# Mutations in a nanobody modelled against UPF0122 protein DDX29_00185

The target was UPF0122 protein DDX29_00185 from Bacillota.

Target sequence: MLERLEEIGKLFDYYSNLLNSKHKDVLELYYFQDMSLSEIAEILNVTRQGVFDLLKRAENNLQFYEKNLGLIDKNKKIIIELESIRDRLINDTDGKEILISDIGKIIESM

Starting nanobody (both chains are numbered sequentially): QVKLQESGGGLVQPGGSLRLSCASSVPLSDIFAMGWYRQAPGKQRELVAGILSLGITDYADSVKGRFTISRDDAKNTVFLQMNSLTTEDTAVYYCNADAPSGGGIEDYWGQGTQVTVSS

Modelled complex:
Amino acid sequence: MLERLEEIGKLFDYYSNLLNSKHKDVLELYYFQDMSLSEIAEILNVTRQGVFDLLKRAENNLQFYEKNLGLIDKNKKIIIELESIRDRLINDTDGKEILISDIGKIIESM
Amino acid sequence: QVKLQESGGGLVQPGGSLRLSCASSVPLSDIFAMGWYRQAPGKQRELVAGILSLGITDYADSVKGRFTISRDDAKNTVFLQMNSLTTEDTAVYYCNADAPSGGGIEDYWGQGTQVTVSS
């Protein structure tokens, strides 16, 4: 449950503005408002099965965007590299020129 | 191209059980959603059970409590455990998957497997 919420939360943060309003709304109601499929169906004036179908399409779209754009994965890798550089600065383990070069490599990967 | 192969259908008496399997030609991690549909003679195809990649499951009201959908990523297979079968469950059962293809998301269907519940 917690891993699932973190996963959908990241997808939503990066890509929710690419969704139509119905898909965005159903994800908010289900995952962030913790509403049941039946409760959402009442609000949206659709069947419970219709809510499941909306959730399916909304999640499929978010996963498709990450598969093709990869922004979550790319940012995760950049953060790891920047944290490494920060730690090496704090520990004074490398020369200034090496750290500048490594920062340059990160900038080129962006 | 995703290919889906159903198995496990057959003839069973009322009250009996069957386990359907749907083997995927690709890892389940490459599939966004999977489900089981059924079509009885003269009726439209209906969703029986669905499972989303993030683990949400849902069931048709007529099978809730009797059927369970599950997935085994190591075997690239989705299962439908069918208990307490009745004659109303007689149908061809189809496996379905949503997956990326080209520039979009496409659905794929298996050939179907017959389930017959009869005395």

All structures, and all verdicts on whether a mutation strengthened, weakened or maintained binding, came from computation rather than measurement.

## Asp58Gln/Gly104Tyr

The first candidate ranked lower than the starting design, which remained the current lead. In CDR2, Asp58 had lain against target Leu37 and Phe52 and formed a salt bridge with Arg48; Gly104 in CDR3 had only grazed target Phe64. The mutant could not be placed reliably, so neither the lost charge nor the added ring could be singled out.

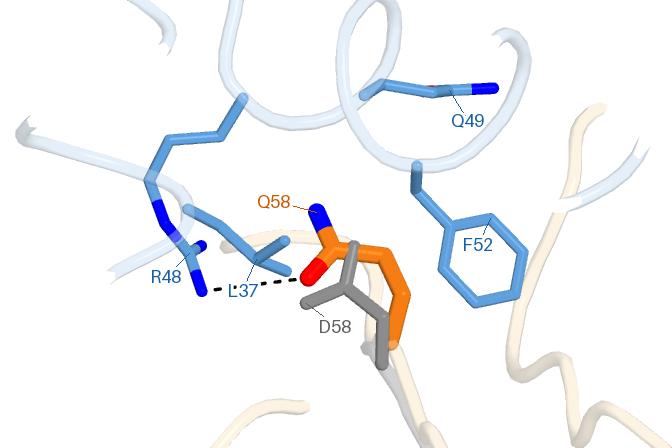
Asp58Gln near target Leu37, Arg48, Gln49 and Phe52, with the old side chain gray, the new one orange and target residues blue. Here and below, any dashes link polar atoms that lie close in one sampled model; the text counts only contacts that most of the models share.

## Gly50Ile/Tyr59Trp

Predicted affinity decreased sharply with this pair. Both CDR2 residues had been marginal contacts, Gly50 with target Phe52 and Tyr59 with target Arg48. No dependable pose emerged. The larger side chains may have been hard to accommodate, but the old contacts did not explain the loss.

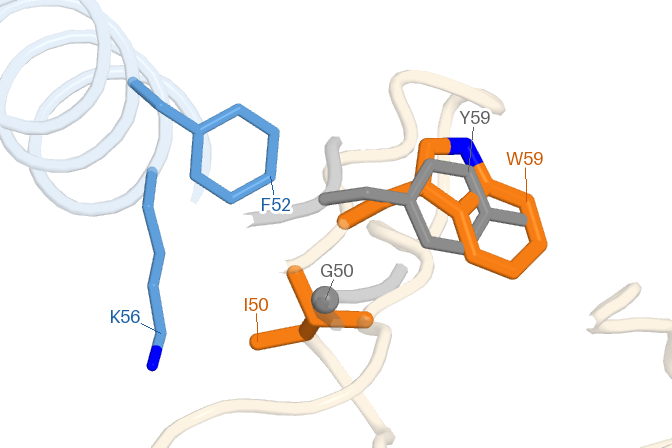
Gly50Ile/Tyr59Trp with target Phe52 and Lys56.

## Phe32Tyr/Ala33Gly

These CDR1 mutations were predicted to be strongly deleterious. Phe32 had rested on target Asn60, Gln63 and Phe64, and Ala33 on target Lys56. The candidate added a hydroxyl to the first contact and removed a methyl from the second, and its binding mode became uncertain.

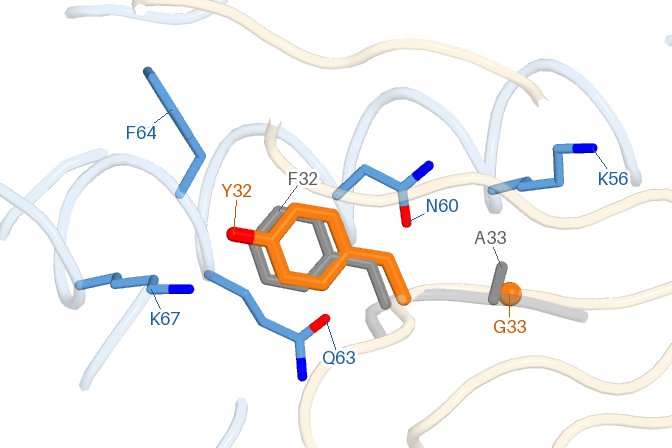
Phe32Tyr/Ala33Gly with target Lys56, Asn60, Gln63, Phe64 and Lys67.

## Leu52Val

On its own, Leu52Val ranked lower. This CDR2 leucine had nestled against target Phe52, Leu55 and Lys56. Valine is also nonpolar, but it is shorter and branches closer to the backbone. It may have fallen short of that surface, though no trustworthy pose was available to show this.

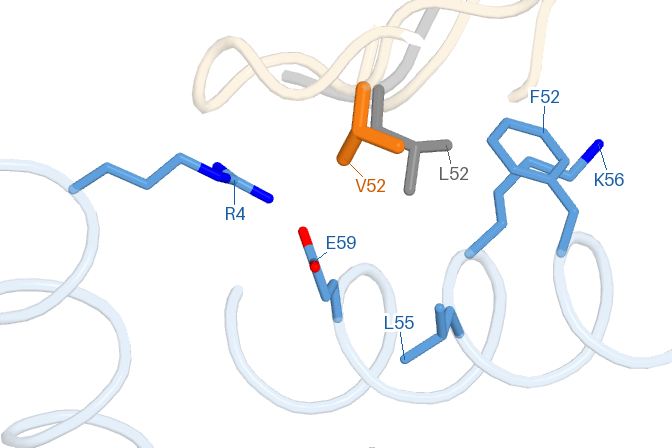
Leu52Val with target Arg4, Phe52, Leu55, Lys56 and Glu59.

## Ser53Tyr/Asp58Phe

This CDR2 pair was predicted to be beneficial and became the current lead. Tyr53 packed against target Gln63, to which serine had hydrogen-bonded. Phe58 gave up the salt bridge and the Leu37 contact but lay across target Arg48, Gln49 and Phe52.

Target Arg48 found other partners in the nanobody, a salt bridge with Asp61 and a hydrogen bond with the Tyr59 backbone, while nanobody Asp30 paired with target Lys67. The candidate thus seemed to gain aromatic packing while keeping the arginine satisfied, although the two mutations could not be credited separately.

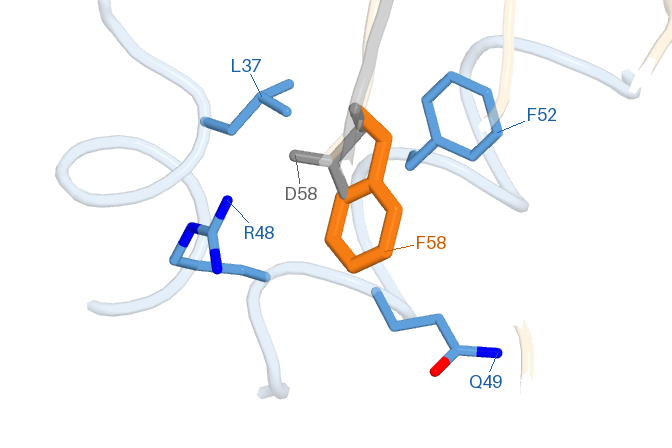
Asp58Phe with target Leu37, Arg48, Gln49 and Phe52.

## Asp30Ser/Leu54Asn

The candidate ranked far below the current lead. Asp30 in CDR1 had supplied the salt bridge to target Lys67. Leu54 in CDR2 had contacted target Glu7, Ile8 and Glu59, its backbone hydrogen-bonding to Arg4. The lost charge or a polar amide beside target Ile8 could have been responsible, but the complex was too uncertain to tell.

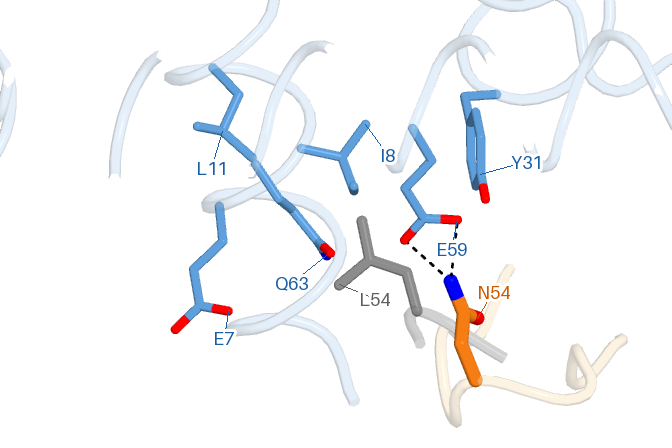
Leu54Asn with target Glu7, Ile8, Leu11, Tyr31, Glu59 and Gln63.

## Leu54Tyr/Asp98Asn

A large drop in predicted affinity followed these mutations, and no pose was convincing. Tyrosine brought a ring and a hydroxyl to the leucine's site by target Ile8. In CDR3, Asp98 had formed a salt bridge with target Lys56 and a hydrogen bond with Asn60. Neutral asparagine cannot form that bridge, a plausible cost that was not tested separately.

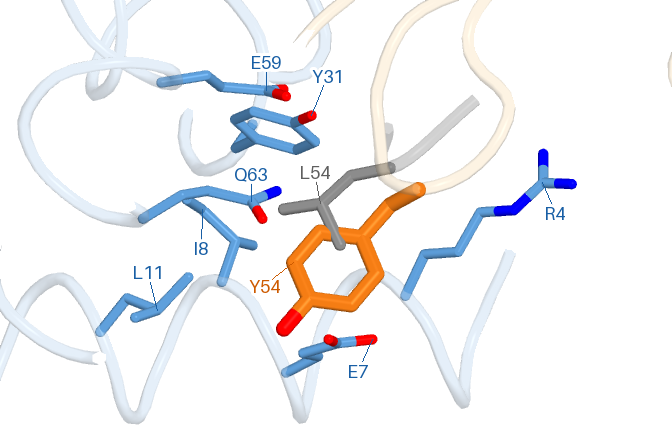
Leu54Tyr laid onto the earlier design's pose, with target Arg4, Glu7, Ile8, Leu11, Tyr31, Glu59 and Gln63.

## Phe32Met/Phe58Met

The double methionine candidate was predicted to be very harmful. It removed one ring from target Asn60, Gln63 and Phe64, and another from target Arg48, Gln49 and Phe52. Methionine is hydrophobic but flexible and lacks a flat face, which may explain why the model found no settled arrangement.

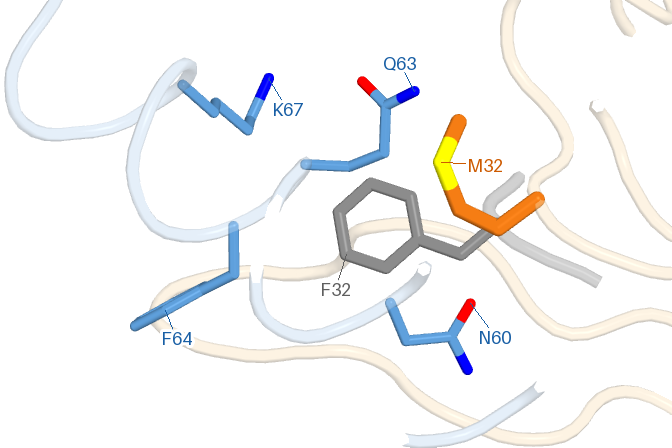
Phe32Met with target Asn60, Gln63, Phe64 and Lys67.

## Tyr53Asn/Ile56Phe

Together, these CDR2 mutations were predicted to be neutral, and the current lead was kept. Asn53 hydrogen-bonded to target Gln63 in place of the tyrosine's packing. Ile56 had touched target Tyr30, Tyr31, Phe52 and Leu55; phenylalanine exchanged Tyr31 for Leu37. Nanobody Phe58 also reached target Leu37, while Asp30 lost its salt bridge. The gains and losses may have cancelled.

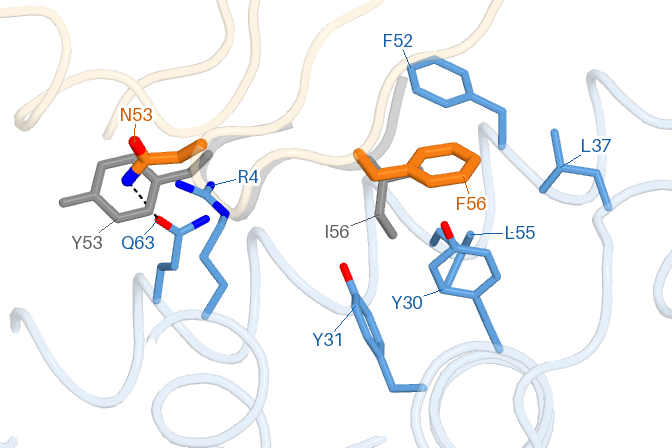
Tyr53Asn/Ile56Phe with target Arg4, Tyr30, Tyr31, Leu37, Phe52, Leu55 and Gln63.

## Phe32Ala/Gly104Val

This candidate ranked much lower and had no well-defined pose. Alanine stripped away the ring that had covered target Asn60, Gln63 and Phe64, while valine added bulk where Gly104 had skimmed the same Phe64. The lost ring was the likelier cause, although the pair did not establish that.

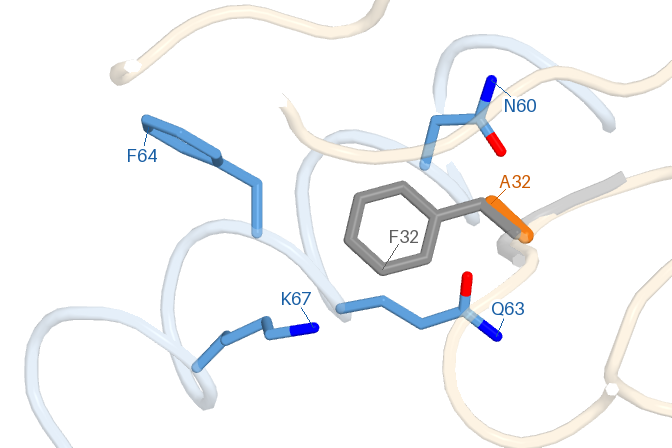
Phe32Ala with target Asn60, Gln63, Phe64 and Lys67.

## Phe32Tyr

Tested alone, Phe32Tyr decreased predicted affinity steeply. A single hydroxyl on the ring facing target Asn60, Gln63 and Phe64 was enough to leave the pose unresolved, which suggested a site with little room or no partner for a polar tip. This mutation could by itself have accounted for the earlier Phe32Tyr/Ala33Gly result.

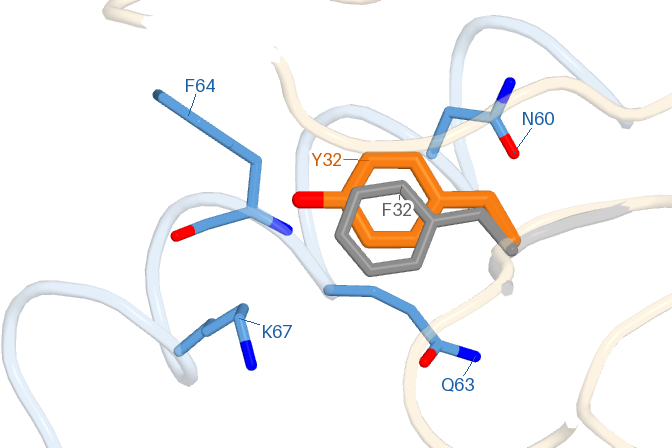
Phe32Tyr laid onto the earlier design's pose, with target Asn60, Gln63, Phe64 and Lys67.

## Phe32Ser/Tyr53Phe

These mutations were predicted to be deleterious. Ser32 offered a hydrogen bond to target Asn60 in place of the ring's broad contact. Phe53 stayed on target Gln63, added Glu7 and made a backbone hydrogen bond to Arg4, while nanobody Leu54 lost its own. The Asp30 salt bridge and the contact of nanobody Pro100 with target Phe64 also disappeared. A small polar residue apparently could not replace Phe32, though the second mutation may have contributed.

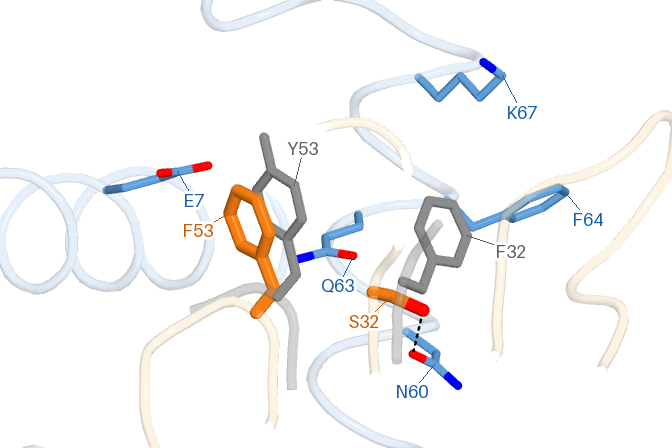
Phe32Ser/Tyr53Phe with target Glu7, Asn60, Gln63, Phe64 and Lys67.

## Ile56Val

Predicted affinity increased with Ile56Val, which joined Tyr53 and Phe58 in the current lead. Valine kept target Tyr30 and Phe52 but no longer reached Tyr31 or Leu55, so the contacts did not explain the gain. Simple relief of crowding was also doubtful, since the larger phenylalanine had been tolerated here alongside Tyr53Asn.

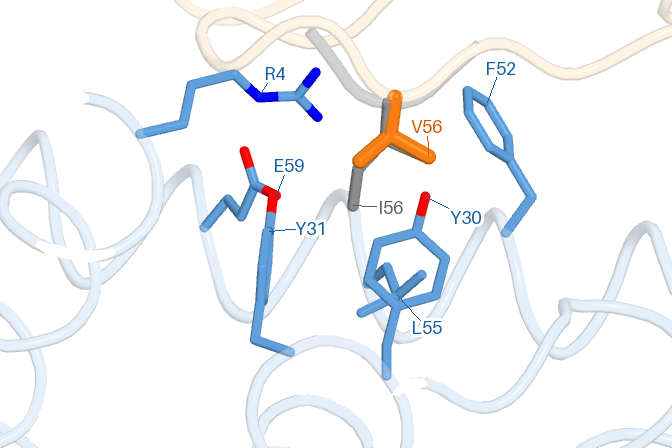
Ile56Val with target Arg4, Tyr30, Tyr31, Phe52, Leu55 and Glu59.

## Gly55Met/Pro100Glu

This pair ranked lower. In CDR2, Met55 only brushed target Arg4, as glycine had. In CDR3, Glu100 kept the proline's contacts with target Phe64 and Lys67 and added a hydrogen bond to Asn68. Nanobody Val56 gained target Tyr31, but the backbone bond from Leu54 to target Arg4 was lost. Replacing glycine or proline alters a loop's preferred shape, which may have outweighed the new contacts.

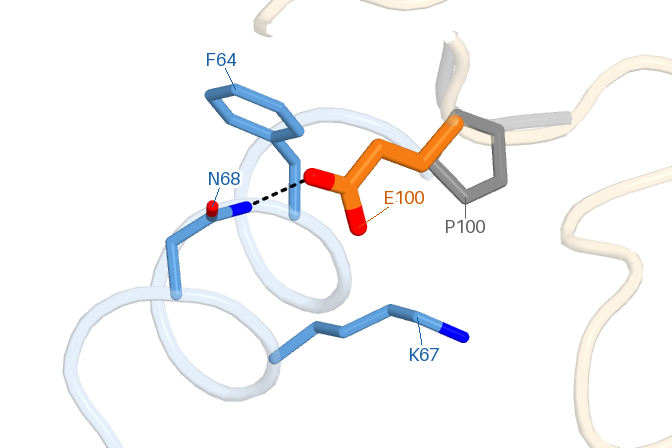
Pro100Glu with target Phe64, Lys67 and Asn68.

## Gly103Glu

The single CDR3 mutation Gly103Glu was predicted to be harmful. Both residues made only glancing contact with target Phe64, so the interface offered no clear explanation. The loop may have needed glycine's flexibility, and the added charge gained no partner on the target.

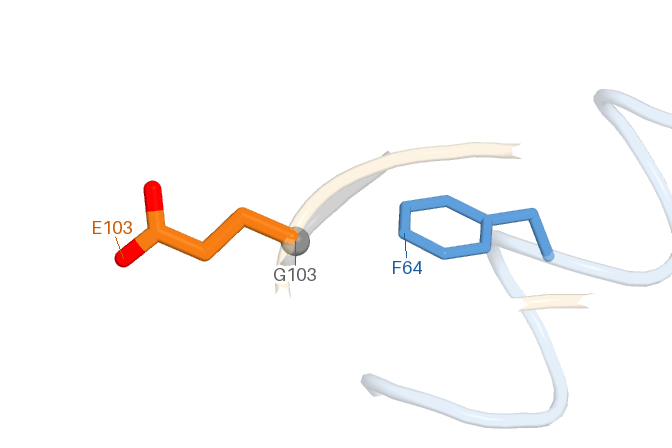
Gly103Glu with target Phe64.

## Tyr53Ser/Phe58Asn

Predicted affinity decreased with these two polar replacements. Ser53 hydrogen-bonded to target Gln63 instead of packing against it. Asn58 hydrogen-bonded to target Arg48 and touched Leu37 and Phe52, but lost the ring's packing on Arg48 and Gln49. Hydrogen bonds, which compete with water, seemed a poor exchange for the two aromatic surfaces together.

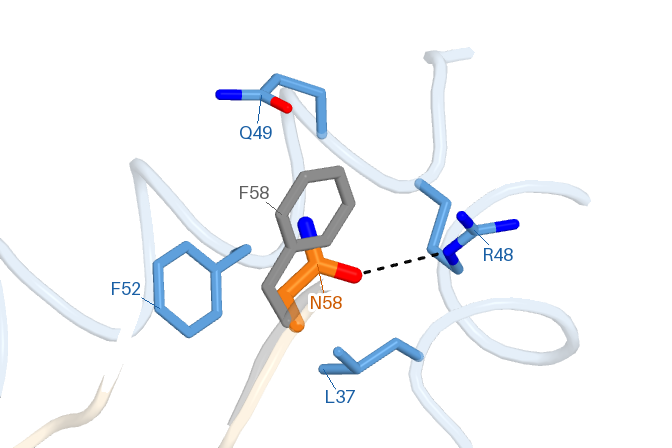
Phe58Asn with target Leu37, Arg48, Gln49 and Phe52.

## Leu54Phe/Tyr59Glu

This CDR2 candidate ranked higher and took over as the current lead. Phe54 kept target Glu7, Ile8 and Glu59, extended to Leu11 and Gln63, and packed against Arg4 instead of bonding to it through the backbone. The nanobody's new Glu59 preserved the backbone hydrogen bond to target Arg48.

Elsewhere in the nanobody, Asp73 formed a salt bridge with target Arg4, Phe58 reached target Leu37 and Lys64 met target Arg48, while Pro100 left target Phe64. Fuller nonpolar packing at position 54 was a plausible source of the gain, but neither mutation was isolated. The earlier tyrosine there had differed in carrying a hydroxyl and in being paired with Asp98Asn.

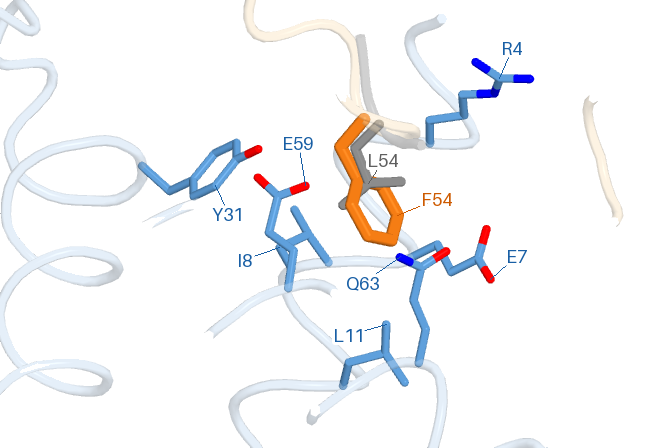
Leu54Phe with target Arg4, Glu7, Ile8, Leu11, Tyr31, Glu59 and Gln63.

## Pro100Gln

Pro100Gln was predicted to be harmless, but brought no advantage and was not retained. Glutamine kept target Lys67, added Phe64 and hydrogen-bonded to Asn68, and nanobody Phe32 also reached Lys67. In apparent exchange, target Arg4 lost its bonds to the nanobody's Tyr53 backbone and Asp73, and target Arg48 lost its contact with nanobody Lys64. Proline itself was evidently dispensable, so the Gly55Met/Pro100Glu decline more likely reflected the methionine or the negative charge.

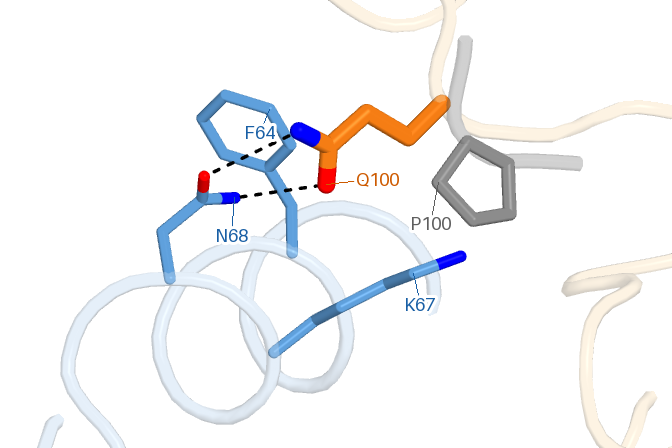
Pro100Gln with target Phe64, Lys67 and Asn68.

## Phe58Gly/Gly104Met

This candidate ranked below the current lead. Phe58 had covered target Leu37, Arg48, Gln49 and Phe52, whereas glycine scarcely reached Arg48 and Phe52. Target Arg48 also lost its salt bridge with nanobody Asp61 and its contact with Lys64. Met104 remained as peripheral to target Phe64 as glycine had been, so the missing ring was the more probable cause.

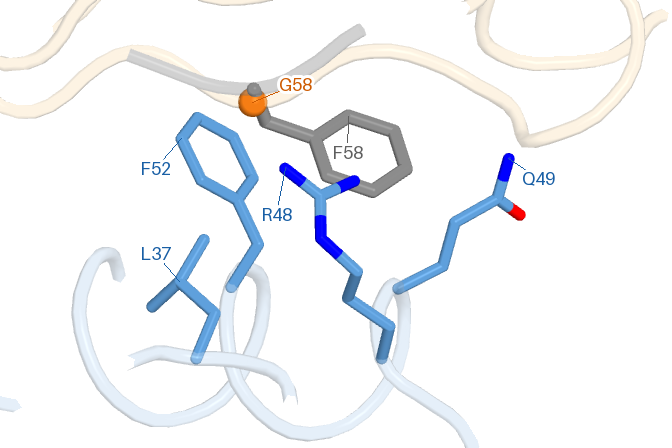
Phe58Gly with target Leu37, Arg48, Gln49 and Phe52.

## The final design and what the target favors

The best design overall carried Ser53Tyr/Leu54Phe/Ile56Val/Asp58Phe/Tyr59Glu, all in CDR2. It ranked far higher than the starting nanobody, and its interface was predicted with confidence.

Final sequence: QVKLQESGGGLVQPGGSLRLSCASSVPLSDIFAMGWYRQAPGKQRELVAGILYFGVTFEADSVKGRFTISRDDAKNTVFLQMNSLTTEDTAVYYCNADAPSGGGIEDYWGQGTQVTVSS

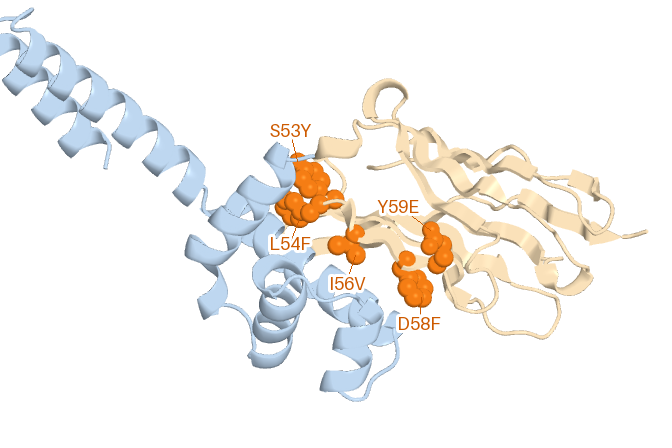
The final complex, with the target pale blue, the nanobody pale orange and side chains that differ from the start as orange spheres.

The predictions favored broad, largely nonpolar coverage of the target's helices by CDR2. The preferred arrangement placed Phe54 by target Ile8 and Leu11, Phe58 across target Leu37, Arg48, Gln49 and Phe52, and Tyr53 against target Gln63, although these rings were all introduced in paired mutations. Single mutations supported leucine over valine at position 52, facing target Phe52, Leu55 and Lys56, and valine over isoleucine at position 56, facing target Tyr30 and Phe52.

In CDR1, the predictions favored an unmodified phenylalanine at position 32, which shared target Asn60 and Phe64 with Ile105 of CDR3. Every candidate that replaced it ranked lower. Acidic nanobody residues complemented this packing in the final model: Asp98 paired with target Lys56, Asp61 with Arg48 and Asp73 with Arg4. Position 59 bonded through its backbone with either tyrosine or glutamate, and position 100 accepted proline or glutamine.

The predictions argued against a hydroxyl on the ring at position 32, a shorter side chain at 52 and glutamate at 103. With less certainty, because the mutations came in pairs, they also disfavored polar groups at 54, giving up the ring at 58, neutralizing Asp98, and adding bulk at glycines 50, 55 and 104.